# Side-chain replacements in a minibinder against a TIGR00725 family protein

Target, a TIGR00725 family protein: MQIAVIGRGDCSDEEYDMARSVGRLIAEAAGTVCCGGLGGVMEAVSRGAREAGGTTVGILPDTGDGNPYLDVIIRTGMGHARNVILVQSADAVIAVGGGYGTLSEIAVALKIGKPVYGLSTWKIDGVRACATPEEAVSLAVRAGRPSRPSRSPQGRGGPS

Starting minibinder: MKGEPLTPGVFAEAREAFAKPAKIFSDPDDLIDVLAIFFKQFLKVVENEEQMETLKRVAVEALMDDGWSREEGRENVKRALEKVAAQ

Predicted complex (target, then binder):
Amino acid sequence: MQIAVIGRGDCSDEEYDMARSVGRLIAEAAGTVCCGGLGGVMEAVSRGAREAGGTTVGILPDTGDGNPYLDVIIRTGMGHARNVILVQSADAVIAVGGGYGTLSEIAVALKIGKPVYGLSTWKIDGVRACATPEEAVSLAVRAGRPSRPSRSPQGRGGPS
Amino acid sequence: MKGEPLTPGVFAEAREAFAKPAKIFSDPDDLIDVLAIFFKQFLKVVENEEQMETLKRVAVEALMDDGWSREEGRENVKRALEKVAAQ
Repeated sequence: MQIAVIGRGDCSDEEYDMARSVGRLIAEAAGTVCCGGLGGVMEAVSRGAREAGGTTVGILPDTGDGNPYLDVIIRTGMGHARNVILVQSADAVIAVGGGYGTLSEIAVALKIGKPVYGLSTWKIDGVRACATPEEAVSLAVRAGRPSRPSRSPQGRGGPS
Repeated sequence: MKGEPLTPGVFAEAREAFAKPAKIFSDPDDLIDVLAIFFKQFLKVVENEEQMETLKRVAVEALMDDGWSREEGRENVKRALEKVAAQ
């Protein structure tokens, strides 16, 4: 199962510590961490997962190497558009912290119909606010079981 | 969590945030749903008409950067704001 973790590249120490715990807990649940592969929350979650022996995947906006804790590096060169790959590849999304980049990624995830769990992030209808990394990861892992996903509100969005 | 006060730097971030879904969603209804999420958060921190007009202009310009016409951009923004007002 693949869990996307989104958050600011210039996060606070508190956000870093939360994201590092999220990464560890995902790895302990035998999940794969997927992220944007850069710094801040993305680095912290990659670090936590790797410290617990988990697999980390970075989907990079450029062609660089990203943070030092990535096992798989996908060099898209697509800039911010690579976020659609991250979100579509995820069985569930965990958002850590604020920021308008994170808000944008949350909105895309909700529209695509992915379950979203929030830690100290935007209060948005459709995002399950969680109090702790343990709660967020537990819910995300349960939602990540293969099943028919909830549909977005009906519009003719979506599949090819 | 609430958004930051609307400073020039925040408007630049808003423009980039609006641009992401414009590249992903070509169906206006899908785009409007996402824009409504953005506007719901931004409206919590808009303090005056000047800020509101700037926010709308920034959103339309971001859509135009991705190939939406000015008229289409204005219509999408209008419909998104109507959607927020109906909630």

All structures and binding outcomes here were estimated by computation, and none was measured.

## Variant 1: Glu16Ile

The starting design served as the first template. Its Glu16, in helix 1, only grazed target His80. Predicted binding after Glu16Ile was about the same, and the template was kept. The isoleucine rested against His80, but this added contact apparently counted for little.

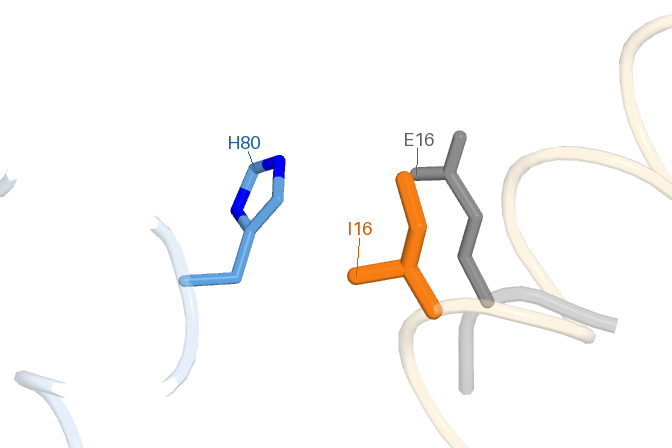
Glu16Ile beside target His80, with the old side chain in gray, the new one in orange and the target in blue. The close-ups each come from a single predicted structure, whose polar contacts are dashed; some don't hold up in repeat predictions, and the text doesn't count them.

## Variant 2: Lys20Glu

Binder Lys20, in helix 1, lay against target His80 and formed a salt bridge with Glu105. Lys20Glu gave a binder predicted to be tighter, and it became the template. The glutamate hydrogen-bonded to target Asn83 and Ser104 and leaned on Asn83. Reaching these neutral polar groups seemed to be worth more than the lost salt bridge.

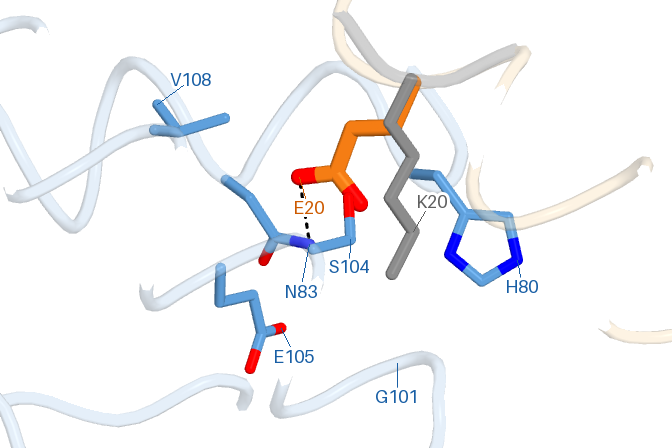
Lys20Glu among target His80, Asn83, Ser104 and Glu105.

## Variant 3: Phe42Tyr

Binder Phe42, in helix 2, contacted target Tyr100. Modelled binding under Phe42Tyr was impaired, so phenylalanine stayed. The tyrosine still met Tyr100, but binder Glu13 lost its contact with that residue, while binder Glu4 gained a salt bridge to target Arg8. The site may have had little room for an enlarged ring.

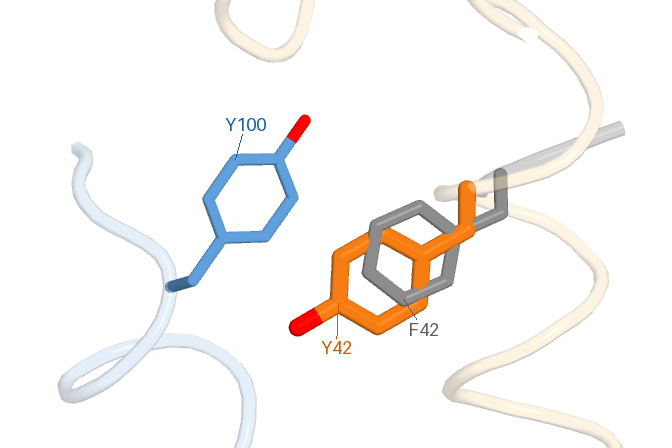
Phe42Tyr next to target Tyr100.

## Variant 4: Asp33Glu and Gln41Met

Both replacements fell in the binder's helix 2. Asp33 formed a salt bridge with target Lys111, while Gln41 lay against target Leu103, Trp122 and Ile124 and hydrogen-bonded to the Lys123 backbone. In silico, Asp33Glu with Gln41Met was expected to lower affinity greatly, and the pair was dropped.

The variant could not be placed reliably on the target, leaving no new contacts to read. Methionine cannot reproduce the amide's hydrogen bond, and a longer acid might fit Lys111 differently, but neither replacement could be blamed individually.

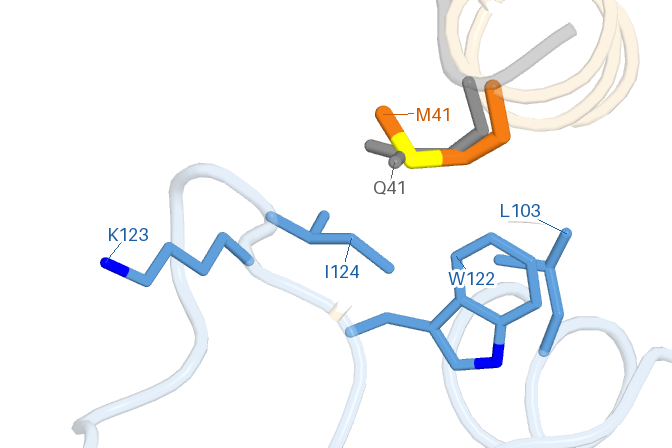
Gln41Met with target Leu103, Trp122, Lys123 and Ile124.

## Variant 5: Val34Tyr

Binder Val34, in helix 2, sat against target Ala107 and Lys111. Val34Tyr weakened the predicted interaction and was not kept. The tyrosine touched target Ala107 and Val108 and hydrogen-bonded to Ser104. However, binder Glu20 lost its own bond to Ser104, binder Ile24 left Val108, and binder Glu4 lost a backbone hydrogen bond to target Tyr100. The large ring probably made its contacts at the expense of existing ones.

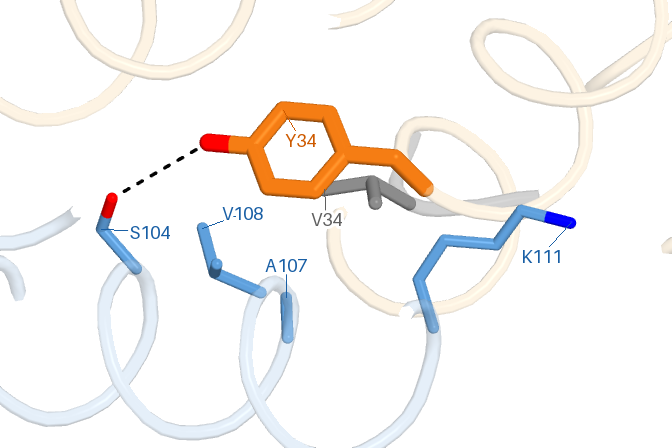
Val34Tyr with target Ser104, Ala107, Val108 and Lys111.

## Variant 6: Phe42Ile

The template still held Phe42 against target Tyr100. Computed binding after Phe42Ile was far stronger, and this variant became the template. Isoleucine kept the Tyr100 contact, binder Phe38 now reached Tyr100 as well, and binder Glu13 gained a hydrogen bond to its backbone. Some contacts went, including the bond from binder Glu20 to target Ser104. A smaller, branched hydrophobe plausibly let both binder helices settle around Tyr100, which would also fit the loss with tyrosine.

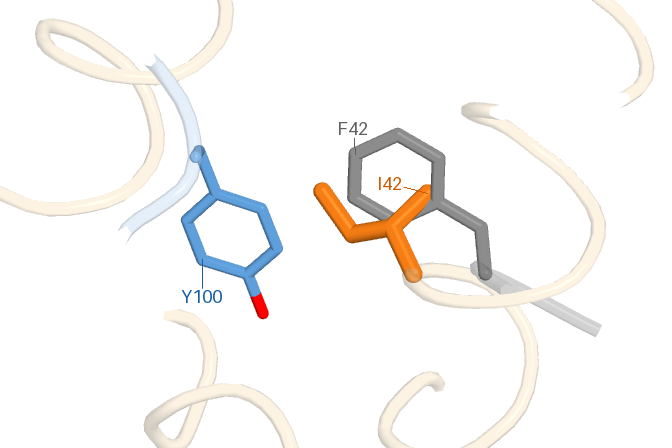
Phe42Ile next to target Tyr100.

## Variant 7: Phe38Met

Binder Phe38, in helix 2, touched target Tyr100, Leu103 and Ser104. When Phe38Met was evaluated, the resulting binder was predicted to be tighter than the template and took its place. Methionine kept Leu103 and Ser104 but gave up Tyr100. Binder Glu20 regained its bond to Ser104, binder Lys40 paired with target Asp125, and binder Ile42 reached Leu103. A flexible chain in place of a rigid ring may have allowed these neighbours a closer fit.

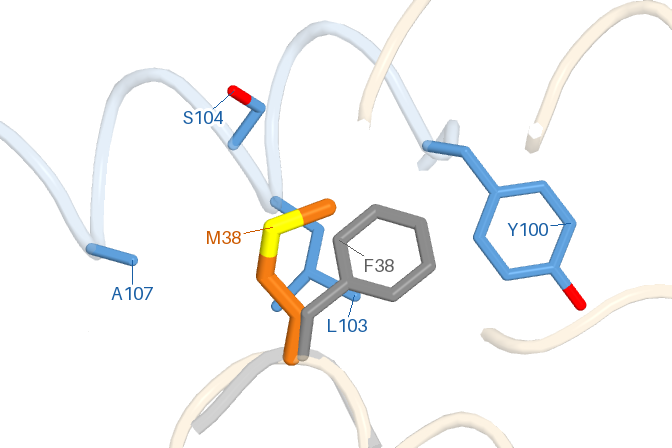
Phe38Met with target Tyr100, Leu103, Ser104 and Ala107.

## Variant 8: Lys2Pro and Lys23Ala

Lys2, in the binder's N-terminal loop, brushed target Trp122, and binder Lys23, in helix 1, rested on target Ala81. Predicted binding under Lys2Pro and Lys23Ala was improved, and both entered the template.

Proline lay against target Gly98 and Trp122. Alanine kept the Ala81 contact, which binder Ile24 now shared. A stiffer loop could have helped, as could trimming a long charged side chain, but the replacements were not tested apart.

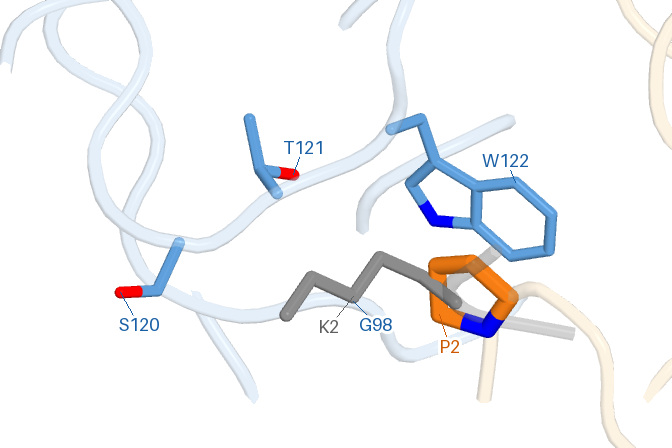
Lys2Pro with target Gly98, Ser120, Thr121 and Trp122.

## Variant 9: Ala14Leu

Binder Ala14, in helix 1, made only glancing contact with target Tyr100. In silico, Ala14Leu was not expected to alter affinity appreciably, and alanine stayed. Leucine met Tyr100 more fully, and contacts shifted in the binder's N-terminal loop, with no evident net benefit.

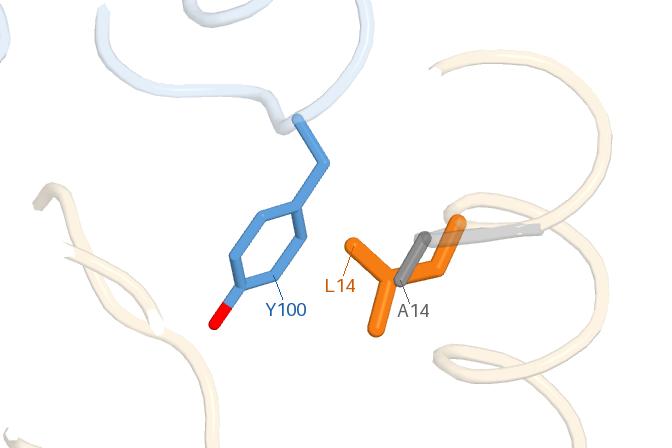
Ala14Leu beside target Tyr100.

## Variant 10: Ala14Val

Ala14Val put a shorter branched side chain at the same binder position on the edge of target Tyr100. It left the modelled interaction essentially alone and was not adopted. Valine contacted Tyr100, and binder Glu4 gained a backbone hydrogen bond to that residue. The contacts did not explain why these additions brought no gain.

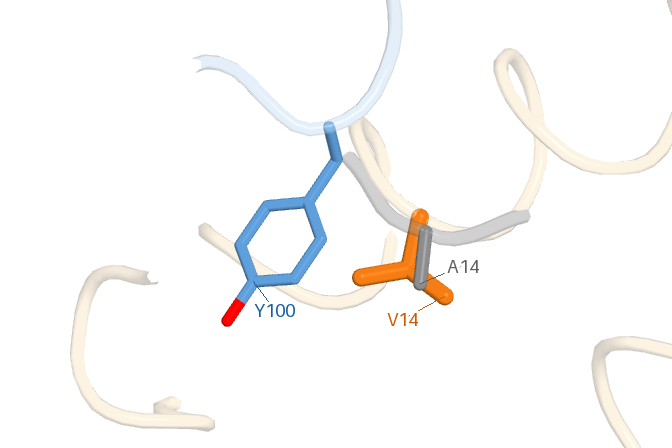
Ala14Val beside target Tyr100.

## Variant 11: Glu20Leu

In the template, Glu20 hydrogen-bonded to target Asn83 and Ser104 and lay against His80 and the like-charged Glu105. Predicted binding after Glu20Leu was weaker, so glutamate was retained. Leucine only skimmed target Val84, Ser104 and Val108, and binder Ala23 and Ile24 lost their contacts with target Ala81. Giving up the hydrogen bonds probably cost more than any relief of charge repulsion returned.

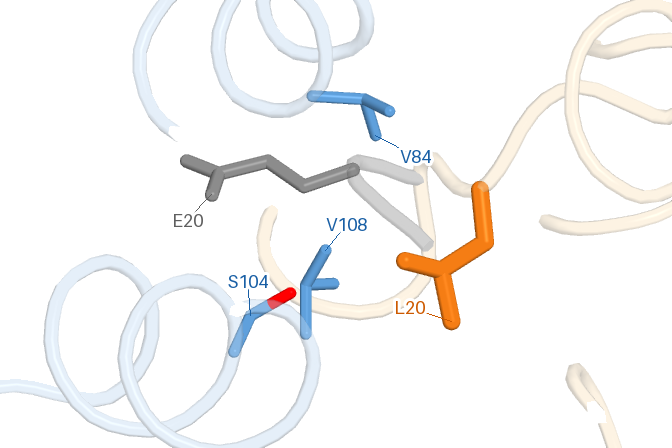
Glu20Leu with target Val84, Ser104 and Val108, the old binder superimposed on the new pose.

## Variant 12: Glu13Trp

Binder Glu13, in helix 1, formed a salt bridge with target Arg8, rested on Tyr100 and hydrogen-bonded to its backbone. Glu13Trp produced a binder computed to be looser than the template, and it was set aside. Tryptophan lay against target Asp10 instead, which apparently could not make up for the lost interactions.

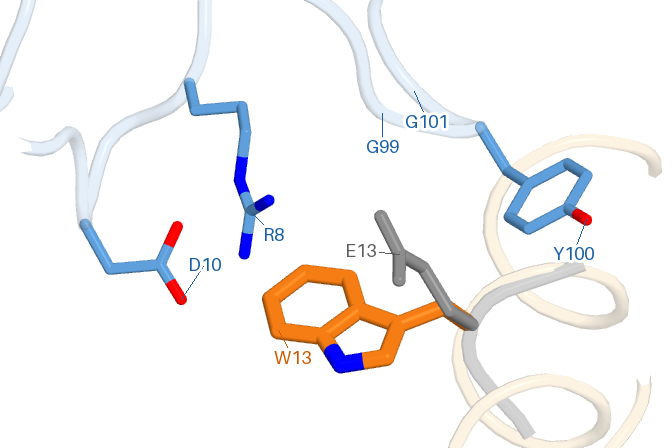
Glu13Trp with target Arg8, Asp10 and Tyr100.

## Variant 13: Glu20Gln

Glu20Gln removed the charge from the binder side chain that bonded to target Asn83 and Ser104 beside Glu105. Predicted binding was preserved, and the template stayed as it was. Glutamine kept the Asn83 bond and exchanged the Ser104 bond for one to the backbone of target Gly101. Taken with lysine and leucine, this suggested that hydrogen bonding around Asn83 mattered more than a negative charge.

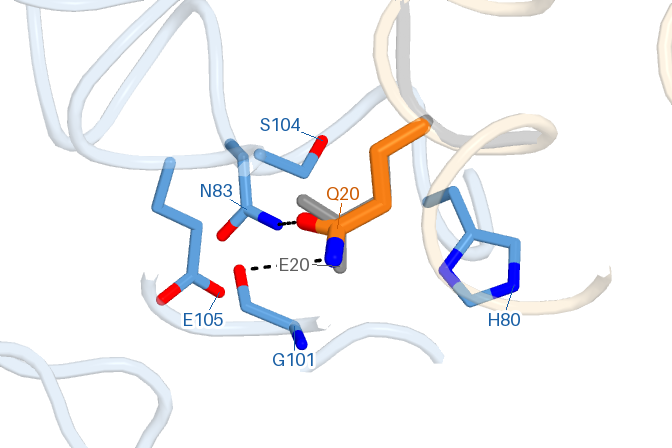
Glu20Gln among target His80, Asn83, Gly101, Ser104 and Glu105.

## Variant 14: Glu16Leu

Binder Glu16 still lay just within reach of target His80. In silico, Glu16Leu made no real difference to affinity, and it was not carried forward. Leucine likewise hardly met His80. Like the isoleucine variant, this pointed to a peripheral position that was tolerant of different side chains.

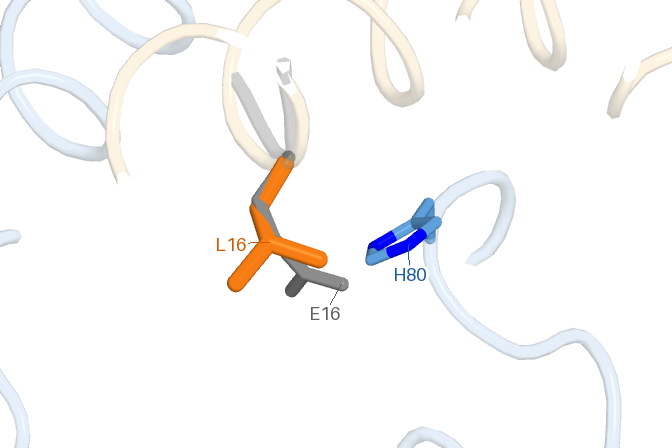
Glu16Leu beside target His80.

## Variant 15: Ala17Gln

Binder Ala17, in helix 1, sat against target Tyr100, with its backbone hydrogen-bonded to target Ser104. Ala17Gln greatly weakened the predicted interaction and was discarded. Glutamine kept both contacts and added target Gly101, but binder Glu13 lost its salt bridge to target Arg8 and its bond to the Tyr100 backbone. The longer side chain probably acted as a wedge where the helix needed to lie close.

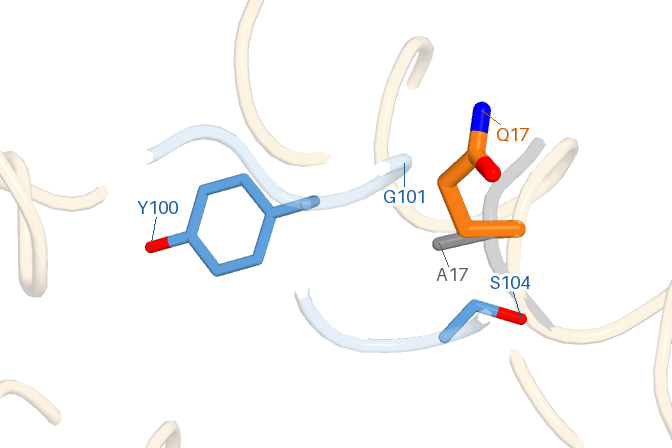
Ala17Gln with target Tyr100, Gly101 and Ser104.

## Variant 16: Ala14Ile

Binder Ala14 remained in marginal contact with target Tyr100. Computed binding after Ala14Ile was about the same, and the template was unchanged. Like leucine and valine, isoleucine settled against Tyr100, suggesting that extra hydrophobic cover from this side was tolerated but unnecessary.

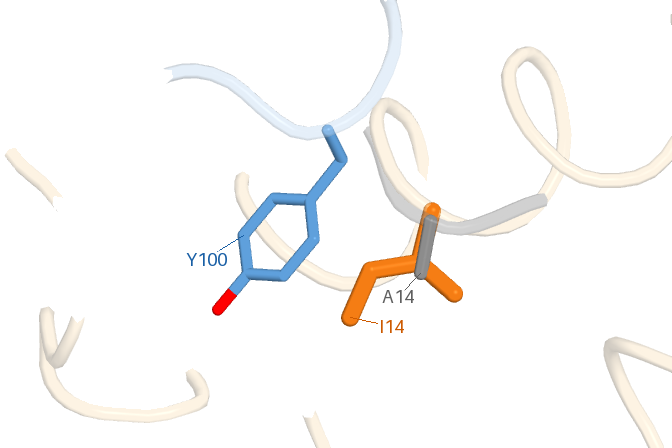
Ala14Ile beside target Tyr100.

## Variant 17: Glu13Asn

Glu13Asn shortened and neutralized the binder side chain that engaged target Arg8 and Tyr100. The resulting binder was predicted to be looser than the template, so glutamate stayed. Asparagine scarcely reached Tyr100 and formed neither the salt bridge nor the backbone hydrogen bond. Together with tryptophan, it implied that this site depended on glutamate's combination of reach and charge.

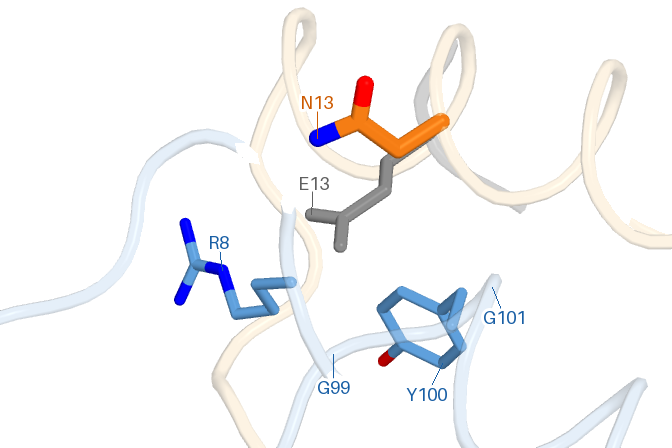
Glu13Asn with target Arg8, Gly99, Tyr100 and Gly101.

## The best design

Variant 8 was the final template, carrying Lys2Pro, Lys20Glu, Lys23Ala, Phe38Met and Phe42Ile. Its predicted binding was far stronger than that of the starting design, and its interface was modelled with confidence.

Final sequence: MPGEPLTPGVFAEAREAFAEPAAIFSDPDDLIDVLAIMFKQILKVVENEEQMETLKRVAVEALMDDGWSREEGRENVKRALEKVAAQ

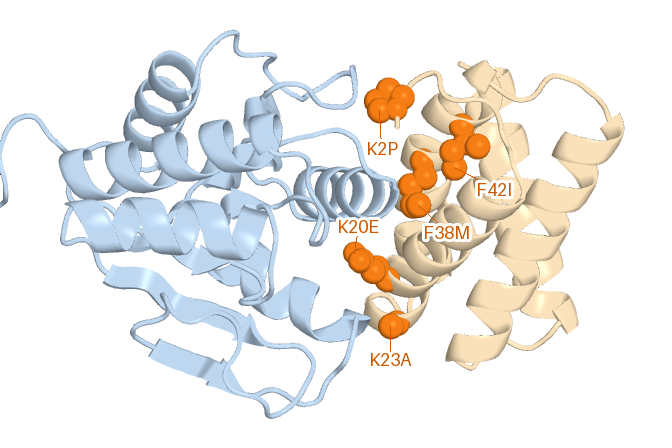
The whole final complex, with the target in pale blue, the binder in pale orange and the side chains that differ from the start as orange spheres.

## What this target wants from a binder

The predictions favored a close, uncrowded fit around target Tyr100, Leu103 and Ser104. On the binder's helix 2, that meant non-aromatic hydrophobes: isoleucine at 42, which gave the largest gain, and methionine at 38. On helix 1, it meant a small alanine at 17, glutamate at 13 to reach target Arg8 and the Tyr100 backbone, and glutamate or glutamine at 20 to hydrogen-bond with target Asn83.

Binder Pro2 and Ala23 were favored as a pair, as was retaining Asp33 and Gln41. The final model also held salt bridges from binder Asp30 to target Lys111 and from binder Lys40 to target Asp125. Binder Ile24, Phe25 and Ile37 covered the target helix around Ala107 and Val108. Those salt-bridging and covering positions were never varied, so their individual worth remained unknown.

The predictions disfavored added bulk at binder positions 17, 34 and 42, and the loss of polar contacts at 13 and 20. Hydrophobic replacements at 14 and 16 brought no predicted gain, even when they touched more of the target.